Mutating a nanobody against ChrR

The target is ChrR, a putative bacterial negative regulator of transcription.

Target sequence: MDKPLVFPALLSNPRQWDDRDWEPFREGIEISWVHRPDSEEGPSSAFLRYGPGASVPAHQHPAFEYILVLEGSQTDDNGCHQAGSLVINPPGTGHAVRSEEGCLVLAIWEQPVRFTKTTS

Starting nanobody, numbered sequentially: EVQLVESGGGLVQAGGSLRLSCAASGFTFSDYAMYWYRQAPGKEREWVAAIFESGSTYYADSVKGRFTISRDNSKNTVYLQMNSLKPEDTAVYYCNVLSPGSDLFGATYWGQGTQVTVSS

Modelled complex:
């Protein structure tokens, strides 16, 4: 990334950014990296697109995680967070998340999240 | 420690085939999705294919119908069968595991890659 990136009208018109490179992340969830980590503990950011009913199992945050809900809603132990919400998860916290209706979020990680891998 | 070692690259004429392999160690291979990416000179790394622990496969539009990703959990190895190769497939190919020890987002591991060169 050689220059500043600008996402004009991100909050008011997030769908203008749907024409990005989306790749599969989990069942029902796609990711479009804004910036991938350079190392095991480096920062990263991405857009995440949840389909209806998609979920992420419980995980722990070794550093700050910032989730900006752009469309739809995302539910965790602290409630249902509608579009326009900013959720900040400090180091040492953990949660699981689900999106019944689907959502689009911007996620920013100071470090990768960590948790026990669920068996499949 | 997580290690990923790509092999199988080489020089091939357009229309030809190559099979790439990625040997993985340092994590429970069968629990994680595995990805192939590629990077051509002067371009950003781009996602090519993914195979989930469930066996579900996904492909970038540019390679659908020509590339096949597969895995052998008994050998901790992911493969990329590349058929009908084109000069624009010329790149260093990397395998990747996202978040070994984590389901959502964790350490990103890259190998040194394997060079694929497709001559016209």

Every structure and outcome here is a computer prediction, and none was measured.

1. Q: Is Y35Q/D103G likely to harm binding? A: Yes, harm is predicted, so the start is kept. The binder's Tyr35 (CDR1) hydrogen-bonds to the backbone of target Pro24, and its Asp103 (CDR3) lies against target Phe115 and Lys117. Shortening both side chains may cost these contacts, but the variant cannot be placed reliably enough to tell.

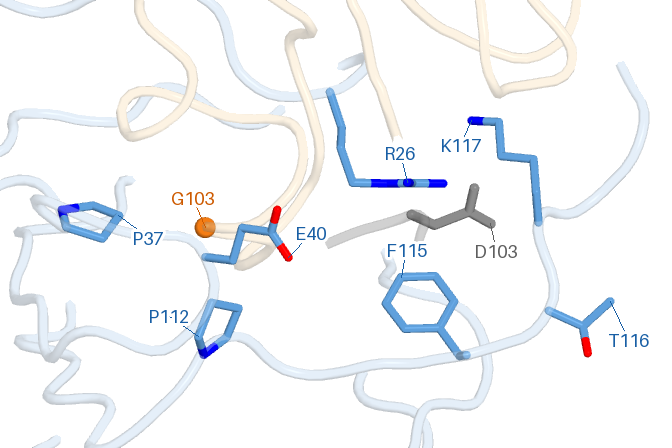
D103G, overlaid on the earlier pose near target Phe115 and Lys117, with the old side chain gray, the new one orange and target residues blue. The close-ups each come from a single predicted structure, whose polar contacts are dashed; the discussion ignores those that don't recur across predictions.

2. Q: What is the verdict on L104M? A: No real change is predicted, and it is not adopted. Leu104 in CDR3 only grazes target Val113, and methionine makes no lasting contact. Exchanging hydrophobic side chains probably matters little at this fringe.

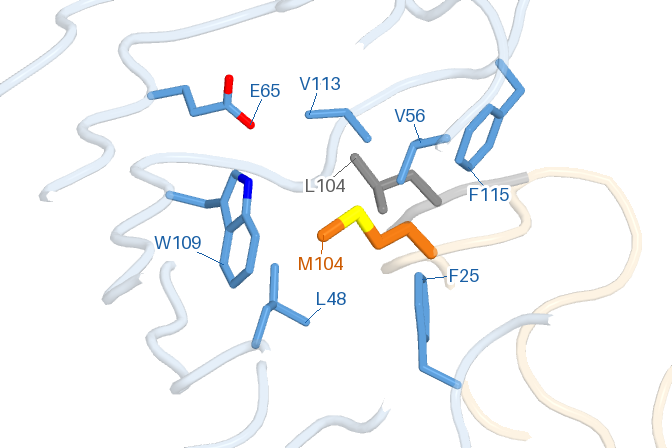
L104M, with target Val113 and Phe115.

3. Q: Does F52Y/L104F improve predicted binding? A: No, predicted binding is far worse, and the pair is dropped. Phe52 in CDR2 rests on the target stretch from Pro24 to Glu27, while Leu104 is peripheral. The variant's placement is uncertain, so neither the added hydroxyl nor the new ring can be singled out.

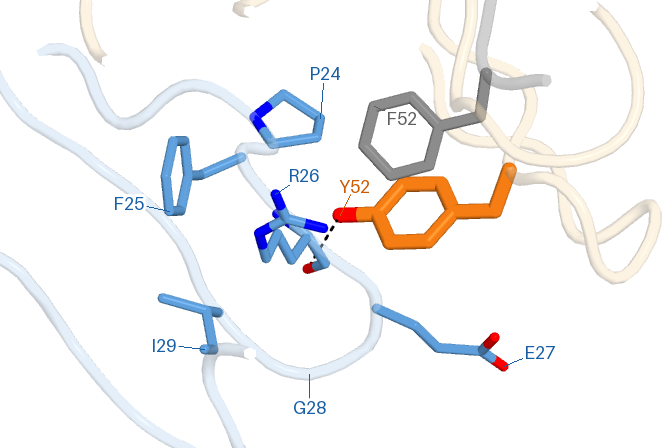
F52Y beside target Pro24, Phe25, Arg26 and Glu27.

4. Q: Is A50M/F52L predicted to bind more weakly or more strongly than the best design so far? A: Much more weakly, by prediction, so it is discarded. Ala50 in CDR2 just brushes target Pro24. Methionine might crowd that spot, and leucine lacks the flat face of Phe52, but no dependable pose emerges to support either idea.

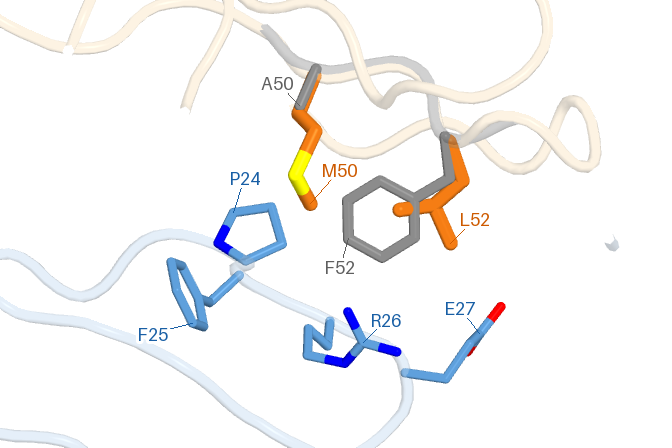
A50M/F52L overlaid on the earlier pose, with target Pro24 to Glu27.

5. Q: Is P100F/F105P likely to strengthen binding? A: Yes, a gain is predicted, and it becomes the best design so far. Both positions lie in CDR3. Pro100 has no stable contact, whereas Phe100 settles against target Phe25, Trp33, Trp109 and Pro112, a largely aromatic patch well suited to a ring. Phe105 covered most of that patch before; Pro105 merely skims target Glu40. The pose shifts, the binder's Gly101 takes over the backbone pairing with target Val113, and its Ala107 meets target Pro37. The ring seems better seated, though the mutations are only tested together.

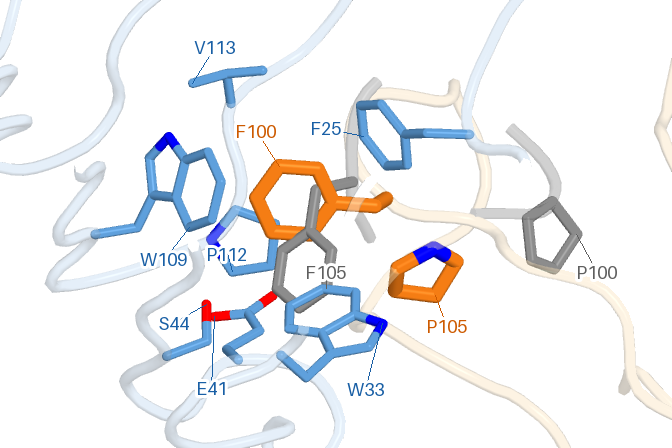
P100F/F105P, with the old binder overlaid on the new pose near target Phe25, Trp33, Trp109 and Pro112.

6. Q: Could you say whether G101S/A107F is favorable? A: It is predicted to be unfavorable and is set aside. In CDR3, Gly101 pairs with the backbone of target Val113 and Phe115, bonds that serine loses. Phe107 keeps alanine's contact with target Pro37, adds Trp33 and Pro112, and bonds to the Glu40 backbone. Meanwhile the binder's Phe100 leaves target Trp33 and Pro112 for Phe115. The rings may compete, or the loop may need glycine's flexibility.

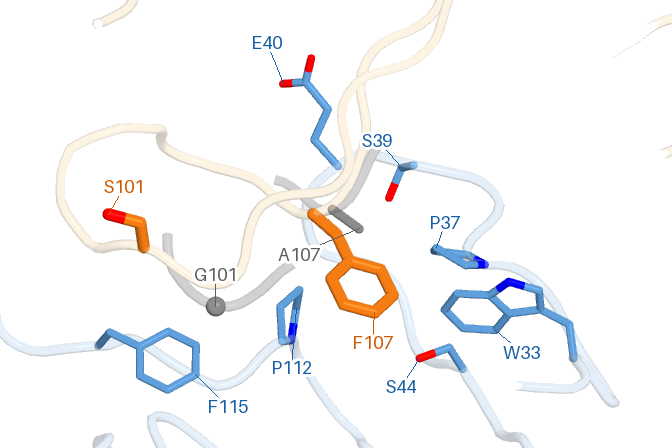
G101S/A107F, with target Trp33, Pro37, Glu40, Pro112 and Phe115.

7. Q: Should we expect Y35K/F52Y to hurt binding? A: Yes, binding is predicted to weaken, and neither is kept. Lys35 retains tyrosine's bond to target Pro24 and adds a salt bridge to Glu23. Tyr52 bonds to the backbone of target Arg26 but loses contact with Phe25. The binder's Tyr37 and Tyr58 also lose their bonds to target Arg36 and Glu27, respectively. The new polar contacts apparently fail to compensate.

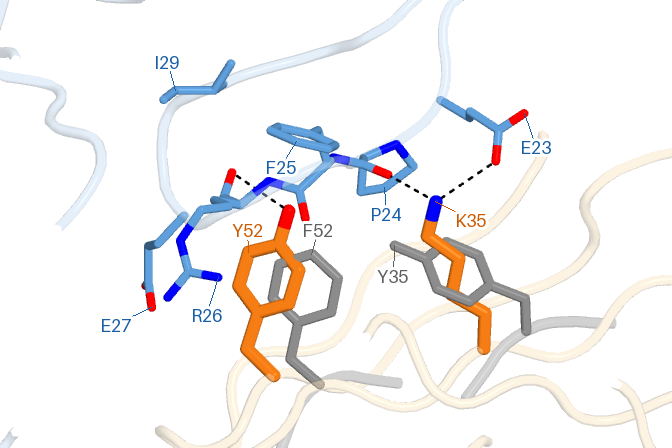
Y35K/F52Y along target Glu23 to Glu27.

8. Q: How does Y35V/A107F fare? A: Predicted binding is about the same, so it is not taken forward. Val35 gives up tyrosine's hold on target Pro24, and the binder's framework Tyr37 loses target Glu23 and its bond to Arg36. Phe107 extends from target Pro37 to Ser39 and Glu40. Gains and losses may cancel, and a ring at 107 is evidently not always costly.

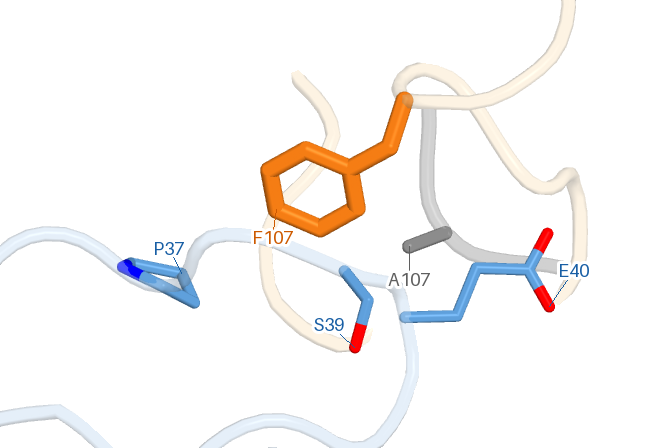
A107F, with the old binder overlaid on the new pose near target Pro37, Ser39 and Glu40.

9. Q: Does Y58K/D103W improve modelled binding? A: No, it is computed to bind far worse and is dropped. Tyr58 in CDR2 covers target Pro24 and hydrogen-bonds to Glu27; lysine sustains neither contact. Trp103 trades aspartate's salt bridge with target Lys117 for glancing contact with Glu40 and Arg114. The binder's Gly101 also loses its pairing with target Val113. Either mutation could be responsible.

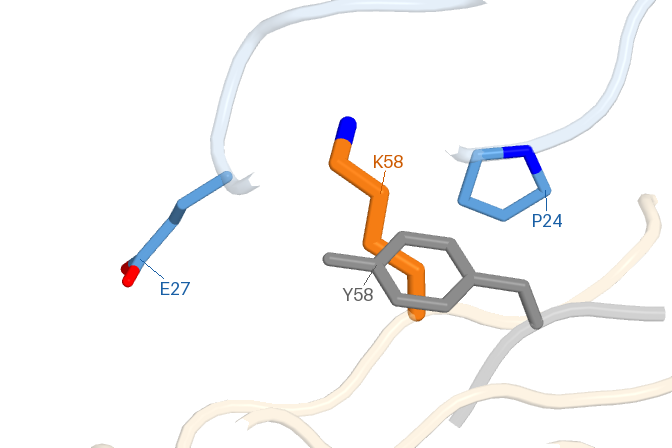
Y58K, with target Pro24 and Glu27.

10. Q: Would F52R be expected to bind more weakly or more strongly? A: Far more weakly, the prediction suggests, so Phe52 stays. No trustworthy pose is found. A flexible, charged arginine is plausibly a poor substitute for the ring lying along target Pro24 to Glu27, despite the nearby glutamate.

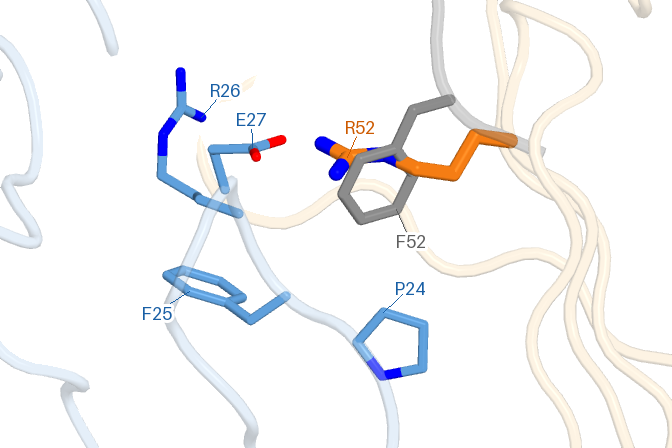
F52R beside target Pro24 to Glu27.

11. Q: Is S102G/T108Q likely to strengthen binding? A: Yes, that is the prediction, and both CDR3 mutations are carried forward. Ser102 only skims target Val113 and Arg114, so glycine gives up little. Thr108 hardly reaches target Arg36 and Pro37, whereas Gln108 hydrogen-bonds to Arg36 and the Pro37 backbone. The longer amide probably helps, though this step does not isolate it.

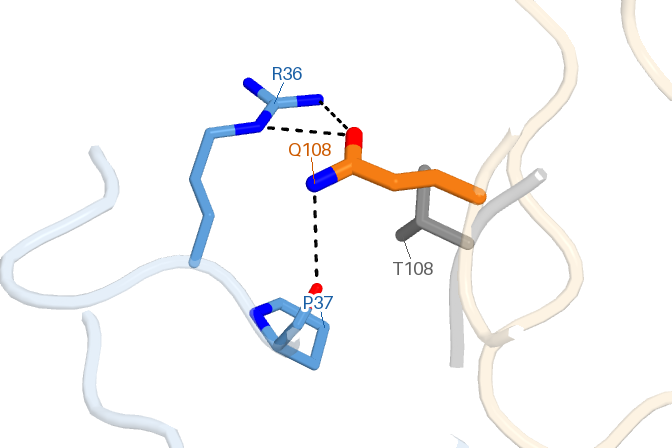
T108Q, with target Arg36 and Pro37.

12. Q: Is Y58E a favorable change? A: No, it is predicted to be strongly unfavorable and is discarded. Glu58 still touches target Pro24 but loses tyrosine's bond to Glu27, and the binder's Phe52 slips off target Phe25. Like charges may repel, but lysine also fails to hold Glu27 in step 9, suggesting that tyrosine's ring and hydroxyl both matter.

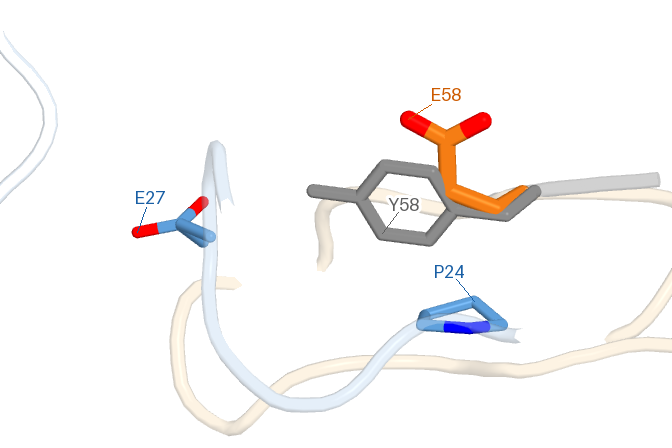
Y58E, with target Pro24 and Glu27.

13. Q: Is L98Y likely to harm binding? A: Yes, a loss is expected, so Leu98 stays. This CDR3 leucine nestles against target Phe25 and Trp33, while tyrosine keeps only Phe25. A branched aliphatic side chain seems to fit here better than a long, rigid aromatic one.

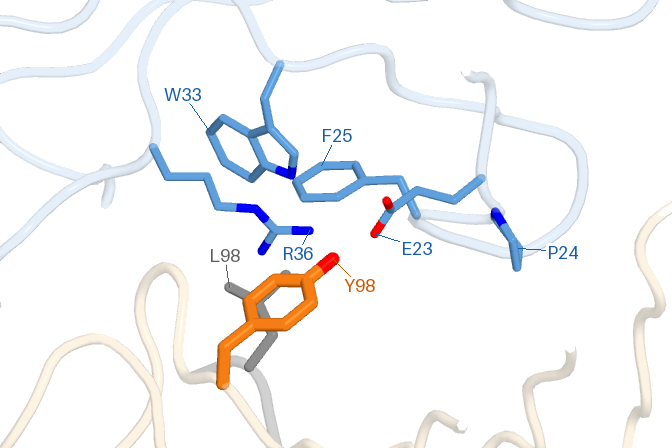
L98Y, with target Phe25 and Trp33.

14. Q: What is the verdict on A107L? A: Stronger binding is predicted, making this the best design so far. Ala107 touches target Pro37 and Ser39. Leucine contacts Pro37, Ser44 and Pro112 and pairs with the Glu40 backbone. The binder's Asn96 gains a bond to target Arg36, and the backbones of its Ser99 and Leu104 bond to target Arg114. Leucine probably fills spare room and steadies CDR3.

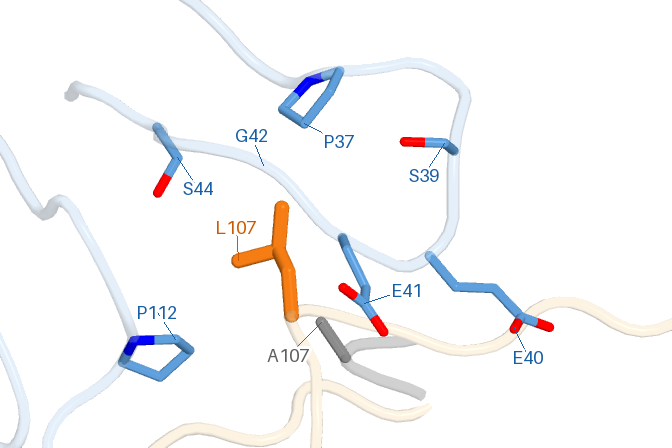
A107L, with target Pro37, Glu40, Ser44 and Pro112.

15. Q: Does Q108T improve computed binding? A: No, modelled binding is far worse, so Gln108 stays. Glutamine now bonds to target Arg36 and the backbones of Pro37, Ser39 and Glu40; threonine keeps only Arg36. The binder's Leu107 also loses target Ser44, and its Ser99 loses target Arg114. This single reversal supports the value of glutamine's reach.

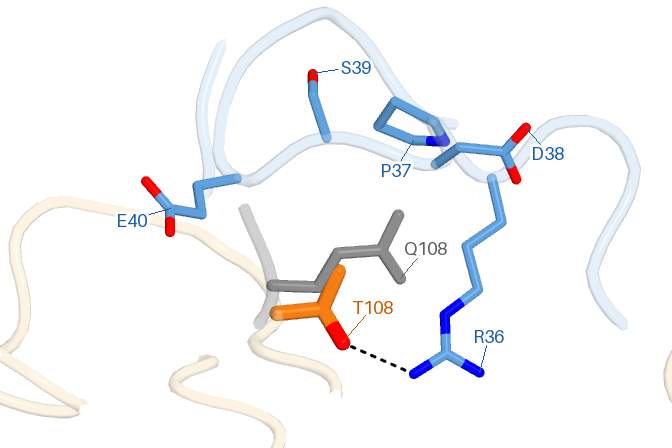
Q108T beside target Arg36 to Glu40.

16. Q: Is N96Q/F100D predicted to bind more weakly or more strongly? A: Much more weakly, by prediction, and it is dropped. In CDR3, Gln96 loses asparagine's bond to target Arg36. Asp100 abandons the aromatic patch for a salt bridge with target Arg26. The pose shifts, bringing the binder's Val2, Phe27 and Tyr32 onto target Phe115 while several established contacts break. Losing the ring is a plausible cause, but N96Q may contribute.

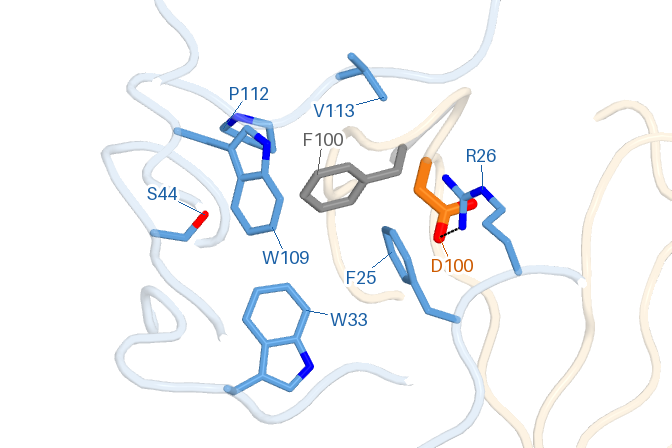
F100D, with target Phe25, Arg26, Trp33 and Trp109.

The best design overall comes from step 14 and carries P100F/S102G/F105P/A107L/T108Q. Its interface is modelled with confidence, and it is predicted to bind far better than the start.

Final sequence: EVQLVESGGGLVQAGGSLRLSCAASGFTFSDYAMYWYRQAPGKEREWVAAIFESGSTYYADSVKGRFTISRDNSKNTVYLQMNSLKPEDTAVYYCNVLSFGGDLPGLQYWGQGTQVTVSS

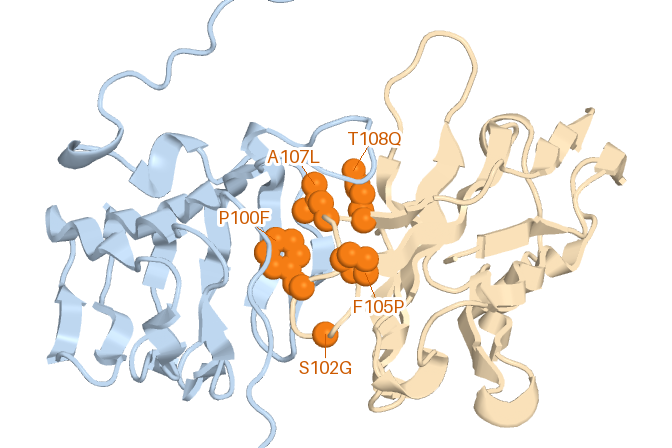
The final complex, with the target pale blue, the binder pale orange and side chains that differ from the start as orange spheres.

The predictions favor hydrophobic cover for the target's Phe25, Trp33, Trp109 and Pro112, supplied by binder Phe100 and Leu98, with Leu107 alongside on target Pro37. They favor binder Phe52 and Tyr58 along target Pro24 to Glu27, supported by Tyr35, Tyr37 and Trp47 around target Glu23 and Pro24. Target Arg36 and its adjoining loop suit neutral amides, the binder's Asn96 and especially Gln108, while Gly101 lets CDR3 pair with the backbone of target Val113 and Phe115.

They argue against charges at binder positions 52, 58 and probably 100, tyrosine at 98, and shortening 108 to threonine. In these models, a new salt bridge does not make up for disturbing the established packing and hydrogen bonds.